# Design review: a minibinder for a DUF11 domain-containing protein

The target is a DUF11 domain-containing protein from unclassified Bdellovibrionales.

Target sequence: MLTILFLTALAGSLPLQTAQGASCQGVFLRQHGPTSVSPDQILSYKIQVVNEGACNLEGVQVTDYIPRRTVYREGQPTPSQVPVNSQEPRSHLPVHQVVWKDVSLPANGSTASFEVKVMVLPPGKRTITDTSCVEHPNLVRTCNTIDLWVNE

Starting binder sequence: MKKSEALEEVEKLFREALKIAVKNGITELEYAIREKDGKLIFTITFTDKNGKKKTVEFEFPLTPN

All structures and outcomes described here are model predictions, not experimental measurements.

## Round 1: E28H

E28H, in the binder's first strand, leaves predicted affinity about the same, and the starting design remains the baseline. Glu28 rests against target Gly33, while histidine also reaches target His32 and Pro34. Elsewhere, binder Arg15 stops packing against target Asp147. The broader contact at position 28 brings no net benefit.

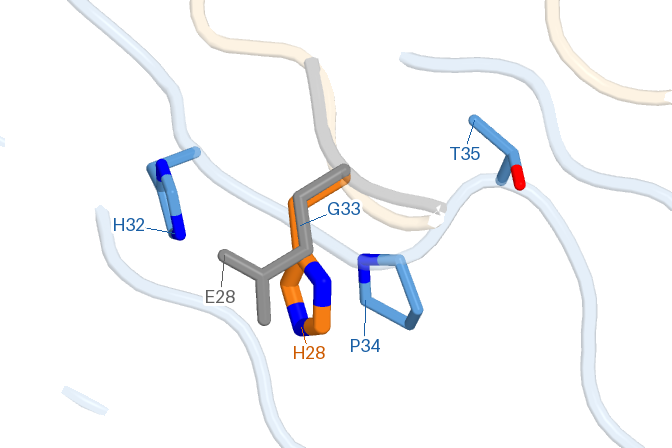
E28H beside target His32, Gly33 and Pro34, with the old side chain in gray, the new one in orange and target residues in blue. The close-ups each come from a single predicted structure, whose polar contacts are dashed; a bond that most other predictions lack is treated as absent in the text.

## Round 2: R15M and E30Q

With R15M in the first helix and E30Q in the first strand, the design is far inferior by the score. In the baseline, Arg15 forms a salt bridge with target Asp147, and Glu30 lies against target Arg30 and His32. The variant docks differently, with Met15 on target Gly26 and Gln30 grazing target Cys143. The two charges may help orient the binder, but their effects cannot be separated.

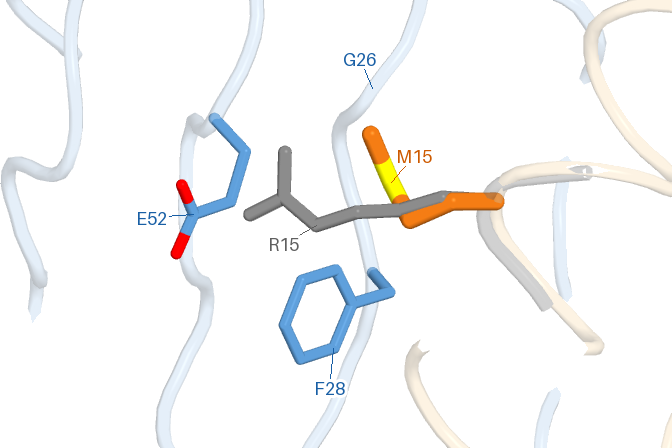
R15M near target Gly26, Phe28 and Glu52, with the old binder superimposed on the new pose.

## Round 3: F14D and E28L

F14D and E28L together make predicted affinity much lower. Phe14, on the helix, had covered target Ile146 and Asp147, and Glu28 had met target Gly33. The variant has no reliably predicted binding position. Aspartate at 14 plausibly costs hydrophobic contact and repels target Asp147, although E28L may contribute too.

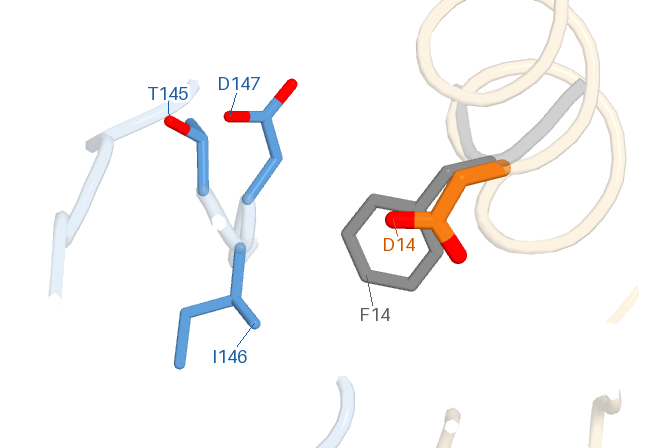
F14D near target Thr145, Ile146 and Asp147, with the variant overlaid on the baseline pose.

## Round 4: L18I and A32L

The pairing of L18I and A32L is far inferior by the score. Leu18 normally reaches from the helix to target Thr35, Asp147 and Leu148, while Ala32 sits on the strand against target Phe28 and Arg30. The new complex cannot be modelled with confidence. Leucine may be too bulky at 32, or isoleucine's branching may fit poorly at 18.

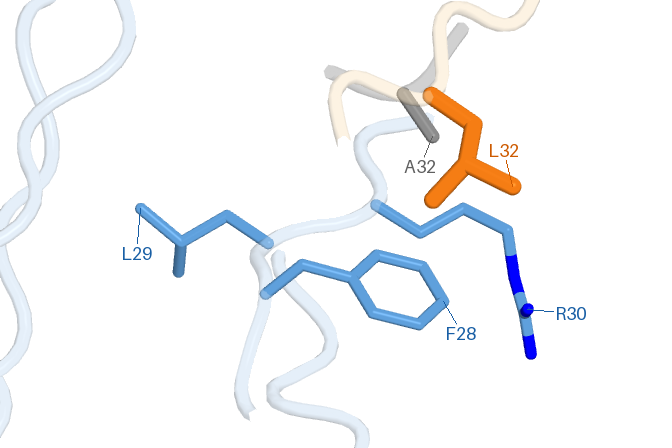
A32L beside target Phe28, Leu29 and Arg30, with the variant placed in the baseline pose.

## Round 5: L18A, E30L, Y31W and I33N

Predicted affinity is far lower with L18A, E30L, Y31W and I33N. Besides shortening Leu18 and removing the charge of Glu30, these replacements enlarge Tyr31, which pairs backbones with target Gln31 and contacts target Ile146. They also put a polar residue where Ile33 meets target Asn144. No dependable pose emerges, so the loss cannot be traced to one position.

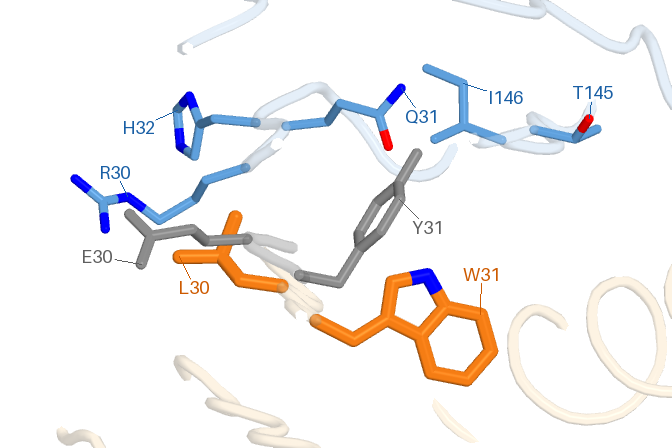
Y31W and E30L near target Arg30, Gln31, His32 and Ile146, with the variant overlaid on the baseline pose.

## Round 6: A21T

A21T, on the helix, is inferior by the score. Alanine and threonine both only brush target Thr35, but the binder shifts and its Arg15 loses packing against target Asp147. A branched side chain that is less suited to helices may disturb how this one sits, without gaining a useful contact.

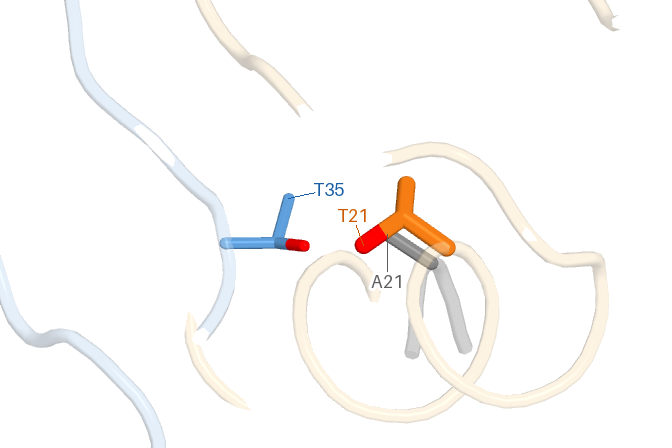
A21T next to target Thr35.

## Round 7: F14M and A32G

F14M with A32G gives higher predicted affinity, and this design becomes the baseline. Met14 keeps the contacts of Phe14 with target Ile146 and Asp147 and adds target Thr145. Gly32 gives up alanine's packing against target Phe28 and Arg30, but the backbones of its neighbours, Tyr31 and Ile33, now hydrogen-bond to target Asn144. Binder Glu28 gains contact with target His32, while binder Arg15 loses both its packing and its salt bridge with target Asp147.

A flexible methionine and a minimal glycine may let the strand settle more closely, though neither is tested alone.

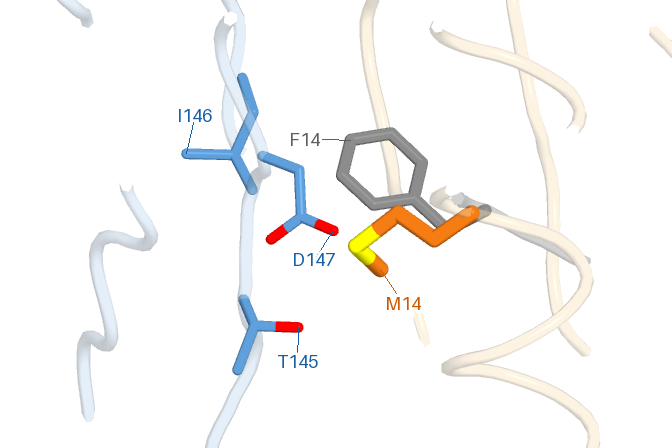
F14M against target Thr145, Ile146 and Asp147.

## Round 8: M14F, T27N, E28G and L29W

The combination of M14F, T27N, E28G and L29W is far inferior to the new baseline by the score. It restores phenylalanine at 14 and rewrites a hydrogen-bonded stretch, where binder Thr27, Glu28 and Leu29 engage target Thr35, His32 and Gly33, respectively. The variant's placement is uncertain. Glycine could loosen the strand, and tryptophan could crowd its pairing with the target.

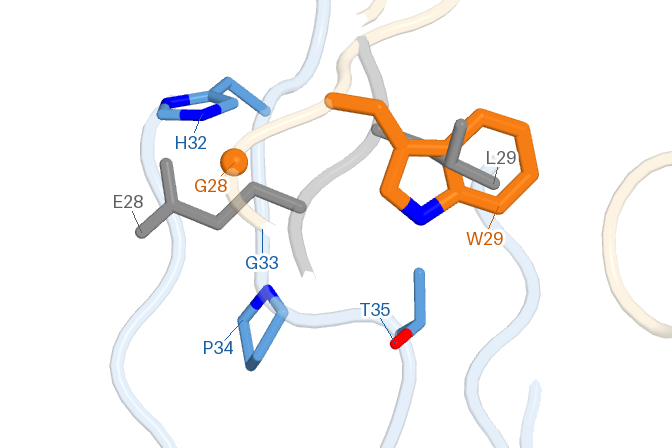
L29W and E28G beside target His32 through Thr35, with the variant placed in the baseline pose.

## Round 9: Y31F

Y31F alone leaves predicted affinity much lower. Phe31 keeps the backbone pairing with target Gln31 and the contact with target Ile146, and binder Ile33 gains packing against target Asn144. However, the hydrogen bond from the backbone of position 31 to that asparagine disappears. The deleted hydroxyl did not make this bond, so its effect may be indirect, through how the ring seats the strand.

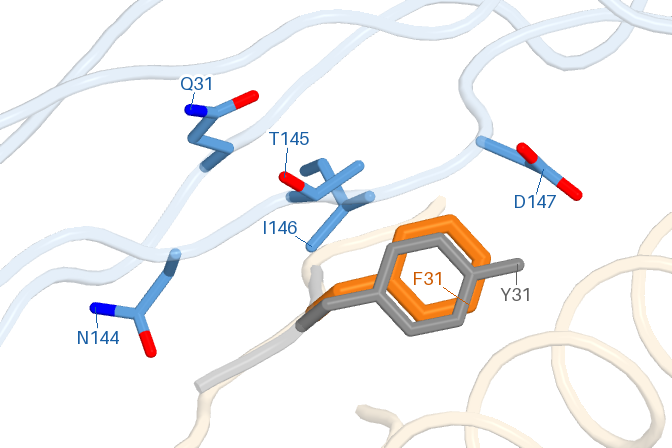
Y31F among target Gln31, Asn144 and Ile146.

## Round 10: L18F and E30Q

By the score, L18F with E30Q is far inferior. In the baseline, Leu18 fits against target Thr35, Asp147 and Leu148, and Glu30 forms a salt bridge with target Arg30. The binder now adopts another pose, with Phe18 on target Gly26, Val27 and Phe28, and Gln30 only just reaching target Cys143. Either the added bulk or the lost charge could disfavor the original arrangement.

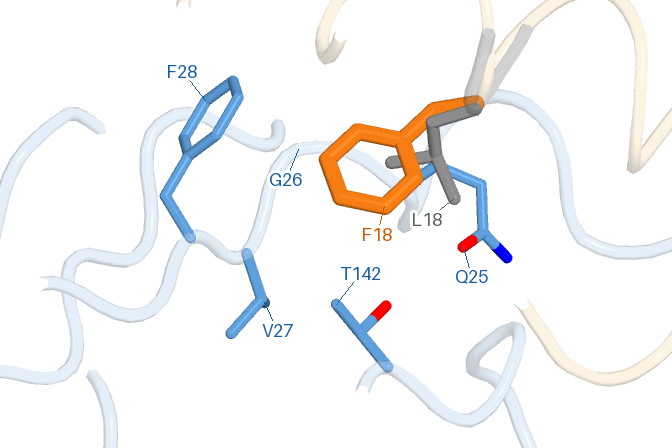
L18F near target Gly26, Val27 and Phe28, with the old binder superimposed on the new pose.

## Round 11: V22W and Y31L

V22W and Y31L result in far lower predicted affinity. Val22, on the helix, had lightly touched target Thr35 and Trp149, while Tyr31 had engaged target Gln31, Asn144 and Ile146. The prediction offers no trustworthy pose for the variant. Tryptophan may overfill the space at 22, or leucine may seat the strand poorly at 31.

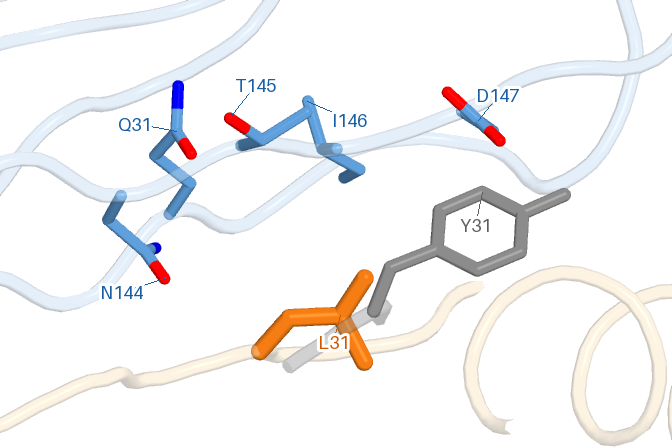
Y31L with target Gln31, Asn144 and Ile146.

## Round 12: T27V

T27V, in the loop before the first strand, is inferior by the score. Val27 retains the backbone pairing with target Thr35 but loses a second hydrogen bond to it. Farther away, binder Met14 comes off target Ile146 and Asp147, and binder Glu28 loses its hydrogen bond to target His32. Exchanging a hydroxyl for a methyl appears to affect the wider interface, which may matter more than the local bond.

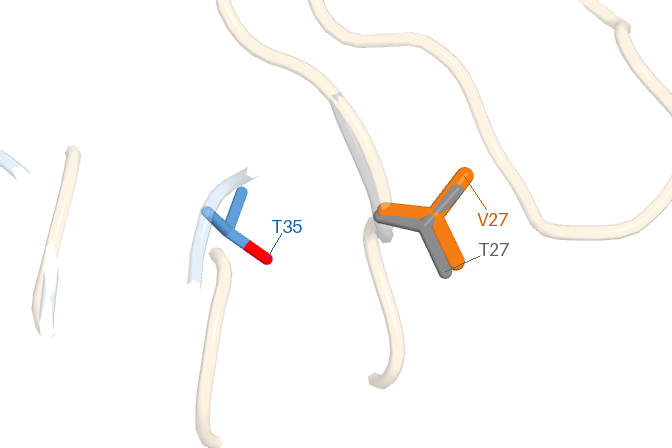
T27V next to target Thr35.

## Round 13: L18V, E28F, E30A and R34A

With L18V, E28F, E30A and R34A, predicted affinity is much lower. Leu18 shrinks, and the strand loses the side chains of Glu28, Glu30 and Arg34, which meet target His32, Arg30 and Phe28, respectively. No binding mode is predicted with confidence. Removing a hydrogen bond, a salt bridge and packing together is a plausible cause, but the share of each is unknown.

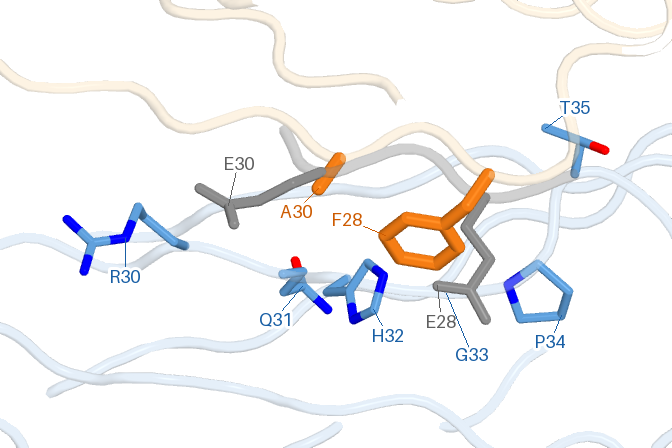
E28F and E30A near target Arg30, His32 and Gly33, with the variant overlaid on the baseline pose.

## Round 14: L29V

L29V is superior by the score and joins F14M and A32G in the baseline. Like leucine, Val29 pairs with the backbone of target Gly33 and contacts target Thr35, but it also reaches target Ile146. Valine favors strands, and its compact shape probably fits this junction better. The gain comes even though binder Thr27 loses one hydrogen bond to target Thr35, suggesting that this bond is dispensable.

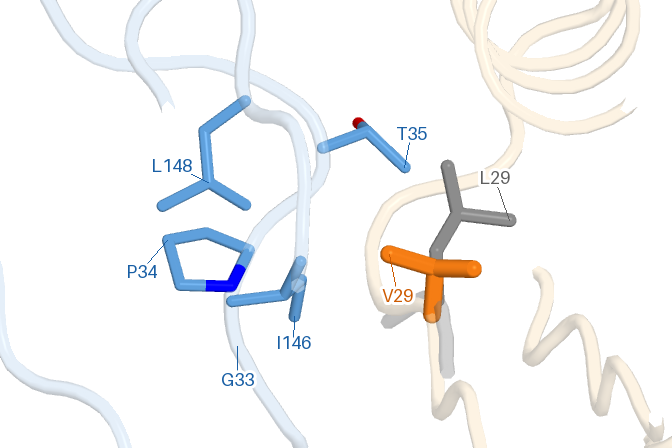
L29V among target Gly33, Thr35 and Ile146.

## Round 15: A21Q

Predicted affinity is lower after A21Q. Ala21 sits at the edge of contact with target Thr35, whereas Gln21 lies against target Val140 in a different pose. Taken with A21T, this suggests that a small, nonpolar side chain suits this helix position better than a larger, polar one.

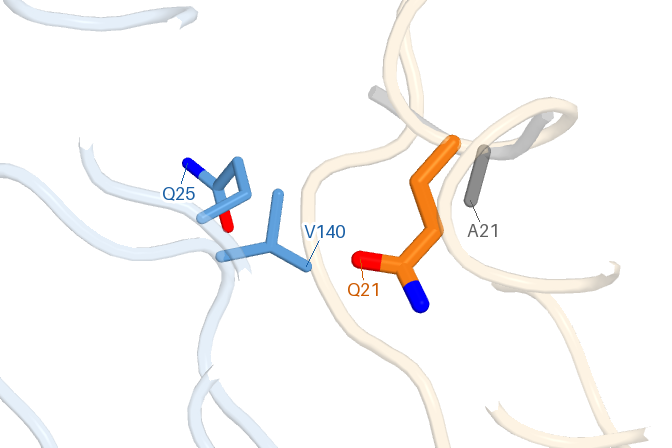
A21Q near target Gln25 and Val140, with the old binder superimposed on the new pose.

## Round 16: M14K, T27P, Y31V and I33V

The design carrying M14K, T27P, Y31V and I33V is superior by the score, and all four replacements enter the baseline. Lys14 trades methionine's packing for hydrogen bonds to target Asn144 and Thr145, including the latter's backbone. Pro27 preserves the backbone bond with target Thr35. Val31 keeps tyrosine's backbone bonds to target Gln31 and Asn144 and its contact with target Ile146, while Val33 loses isoleucine's backbone bond to target Asn144.

Elsewhere, binder Glu11 gains a hydrogen bond to target Thr145 but approaches the like charge of target Asp147. Binder Ala21 settles against target Thr35, and binder Leu18 loses a contact with target Trp149.

Lysine's long chain and amino group plausibly suit this polar stretch of the target, although no replacement can be credited alone. In this setting, position 31 needs neither a ring nor a hydroxyl.

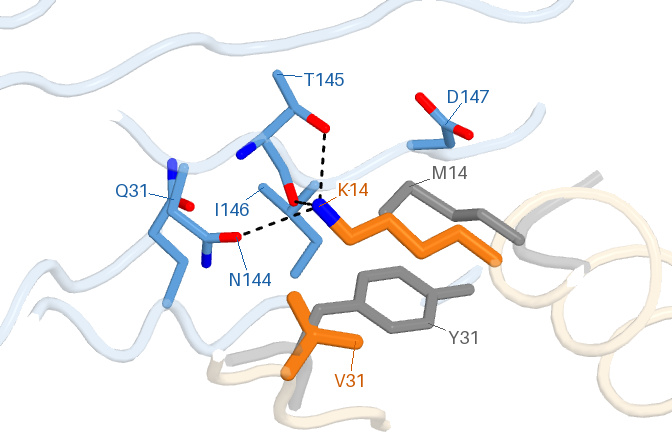
Y31V and M14K beside target Gln31, Asn144, Thr145 and Ile146.

## Round 17: K14E and L18K

K14E together with L18K makes predicted affinity far lower. The hydrogen bonds of Lys14 and the packing of Leu18 give way to a different pose. There, Glu14 contacts target Phe28 and forms a salt bridge with target Arg30, while Lys18 hydrogen-bonds to target Thr142 and the backbone of target Val27. These new polar contacts apparently do not make up for reversing one charge and putting another at a hydrophobic position.

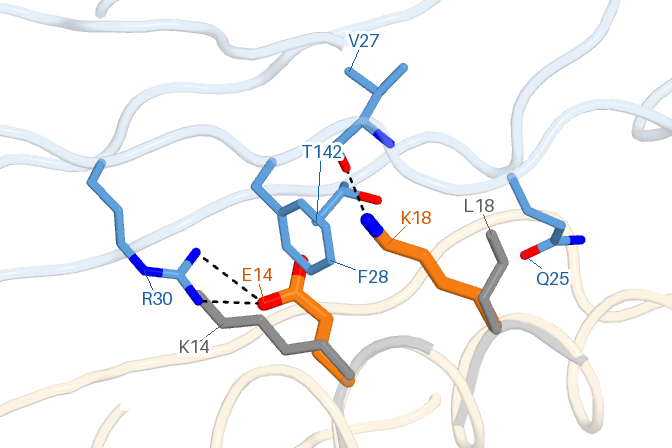
L18K and K14E near target Val27, Phe28, Arg30 and Thr142, with the old binder superimposed on the new pose.

## The final design

The best design comes from round 16, and its predicted affinity is far higher than that of the starting binder. It carries F14K, T27P, L29V, Y31V, A32G and I33V, and its interface is modelled with confidence.

Final sequence: MKKSEALEEVEKLKREALKIAVKNGIPEVEVGVREKDGKLIFTITFTDKNGKKKTVEFEFPLTPN

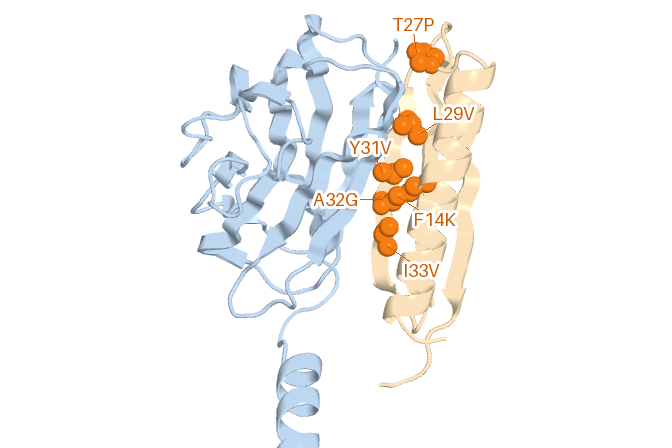
The whole final complex, with the target in pale blue, the binder in pale orange and side chains that differ from the start as orange spheres.

## What this target wants from a binder

The predictions favor backbone pairing from binder positions 27, 29 and 31 to target Thr35, Gly33 and Gln31, respectively, with a further bond from the backbone of 31 to target Asn144. Compact valines at 29 and 31 both contact target Ile146, though only Val29 is shown to help on its own. Proline is accommodated at 27, and glycine at 32 accompanies an improvement. Along the same strand, binder Glu28 meets target His32, binder Glu30 meets target Arg30, and binder Arg34 rests on target Phe28.

On the helix, the predictions favor a long, flexible side chain at 14, with lysine bonding to target Asn144 and Thr145 in the best design. They also favor keeping leucine at 18 and small nonpolar residues at 21 and 22, all facing target Thr35.

Every variant that replaces binder Leu18 or Glu30 is far inferior by the score, although neither is changed alone. Single replacements argue directly against threonine or glutamine at 21, valine at 27 and phenylalanine at 31. Combined replacements give weaker grounds for avoiding acidic residues at 14 and bulky ones at 22, 29 or 32. New contacts that come with a different pose consistently accompany lower predicted affinity.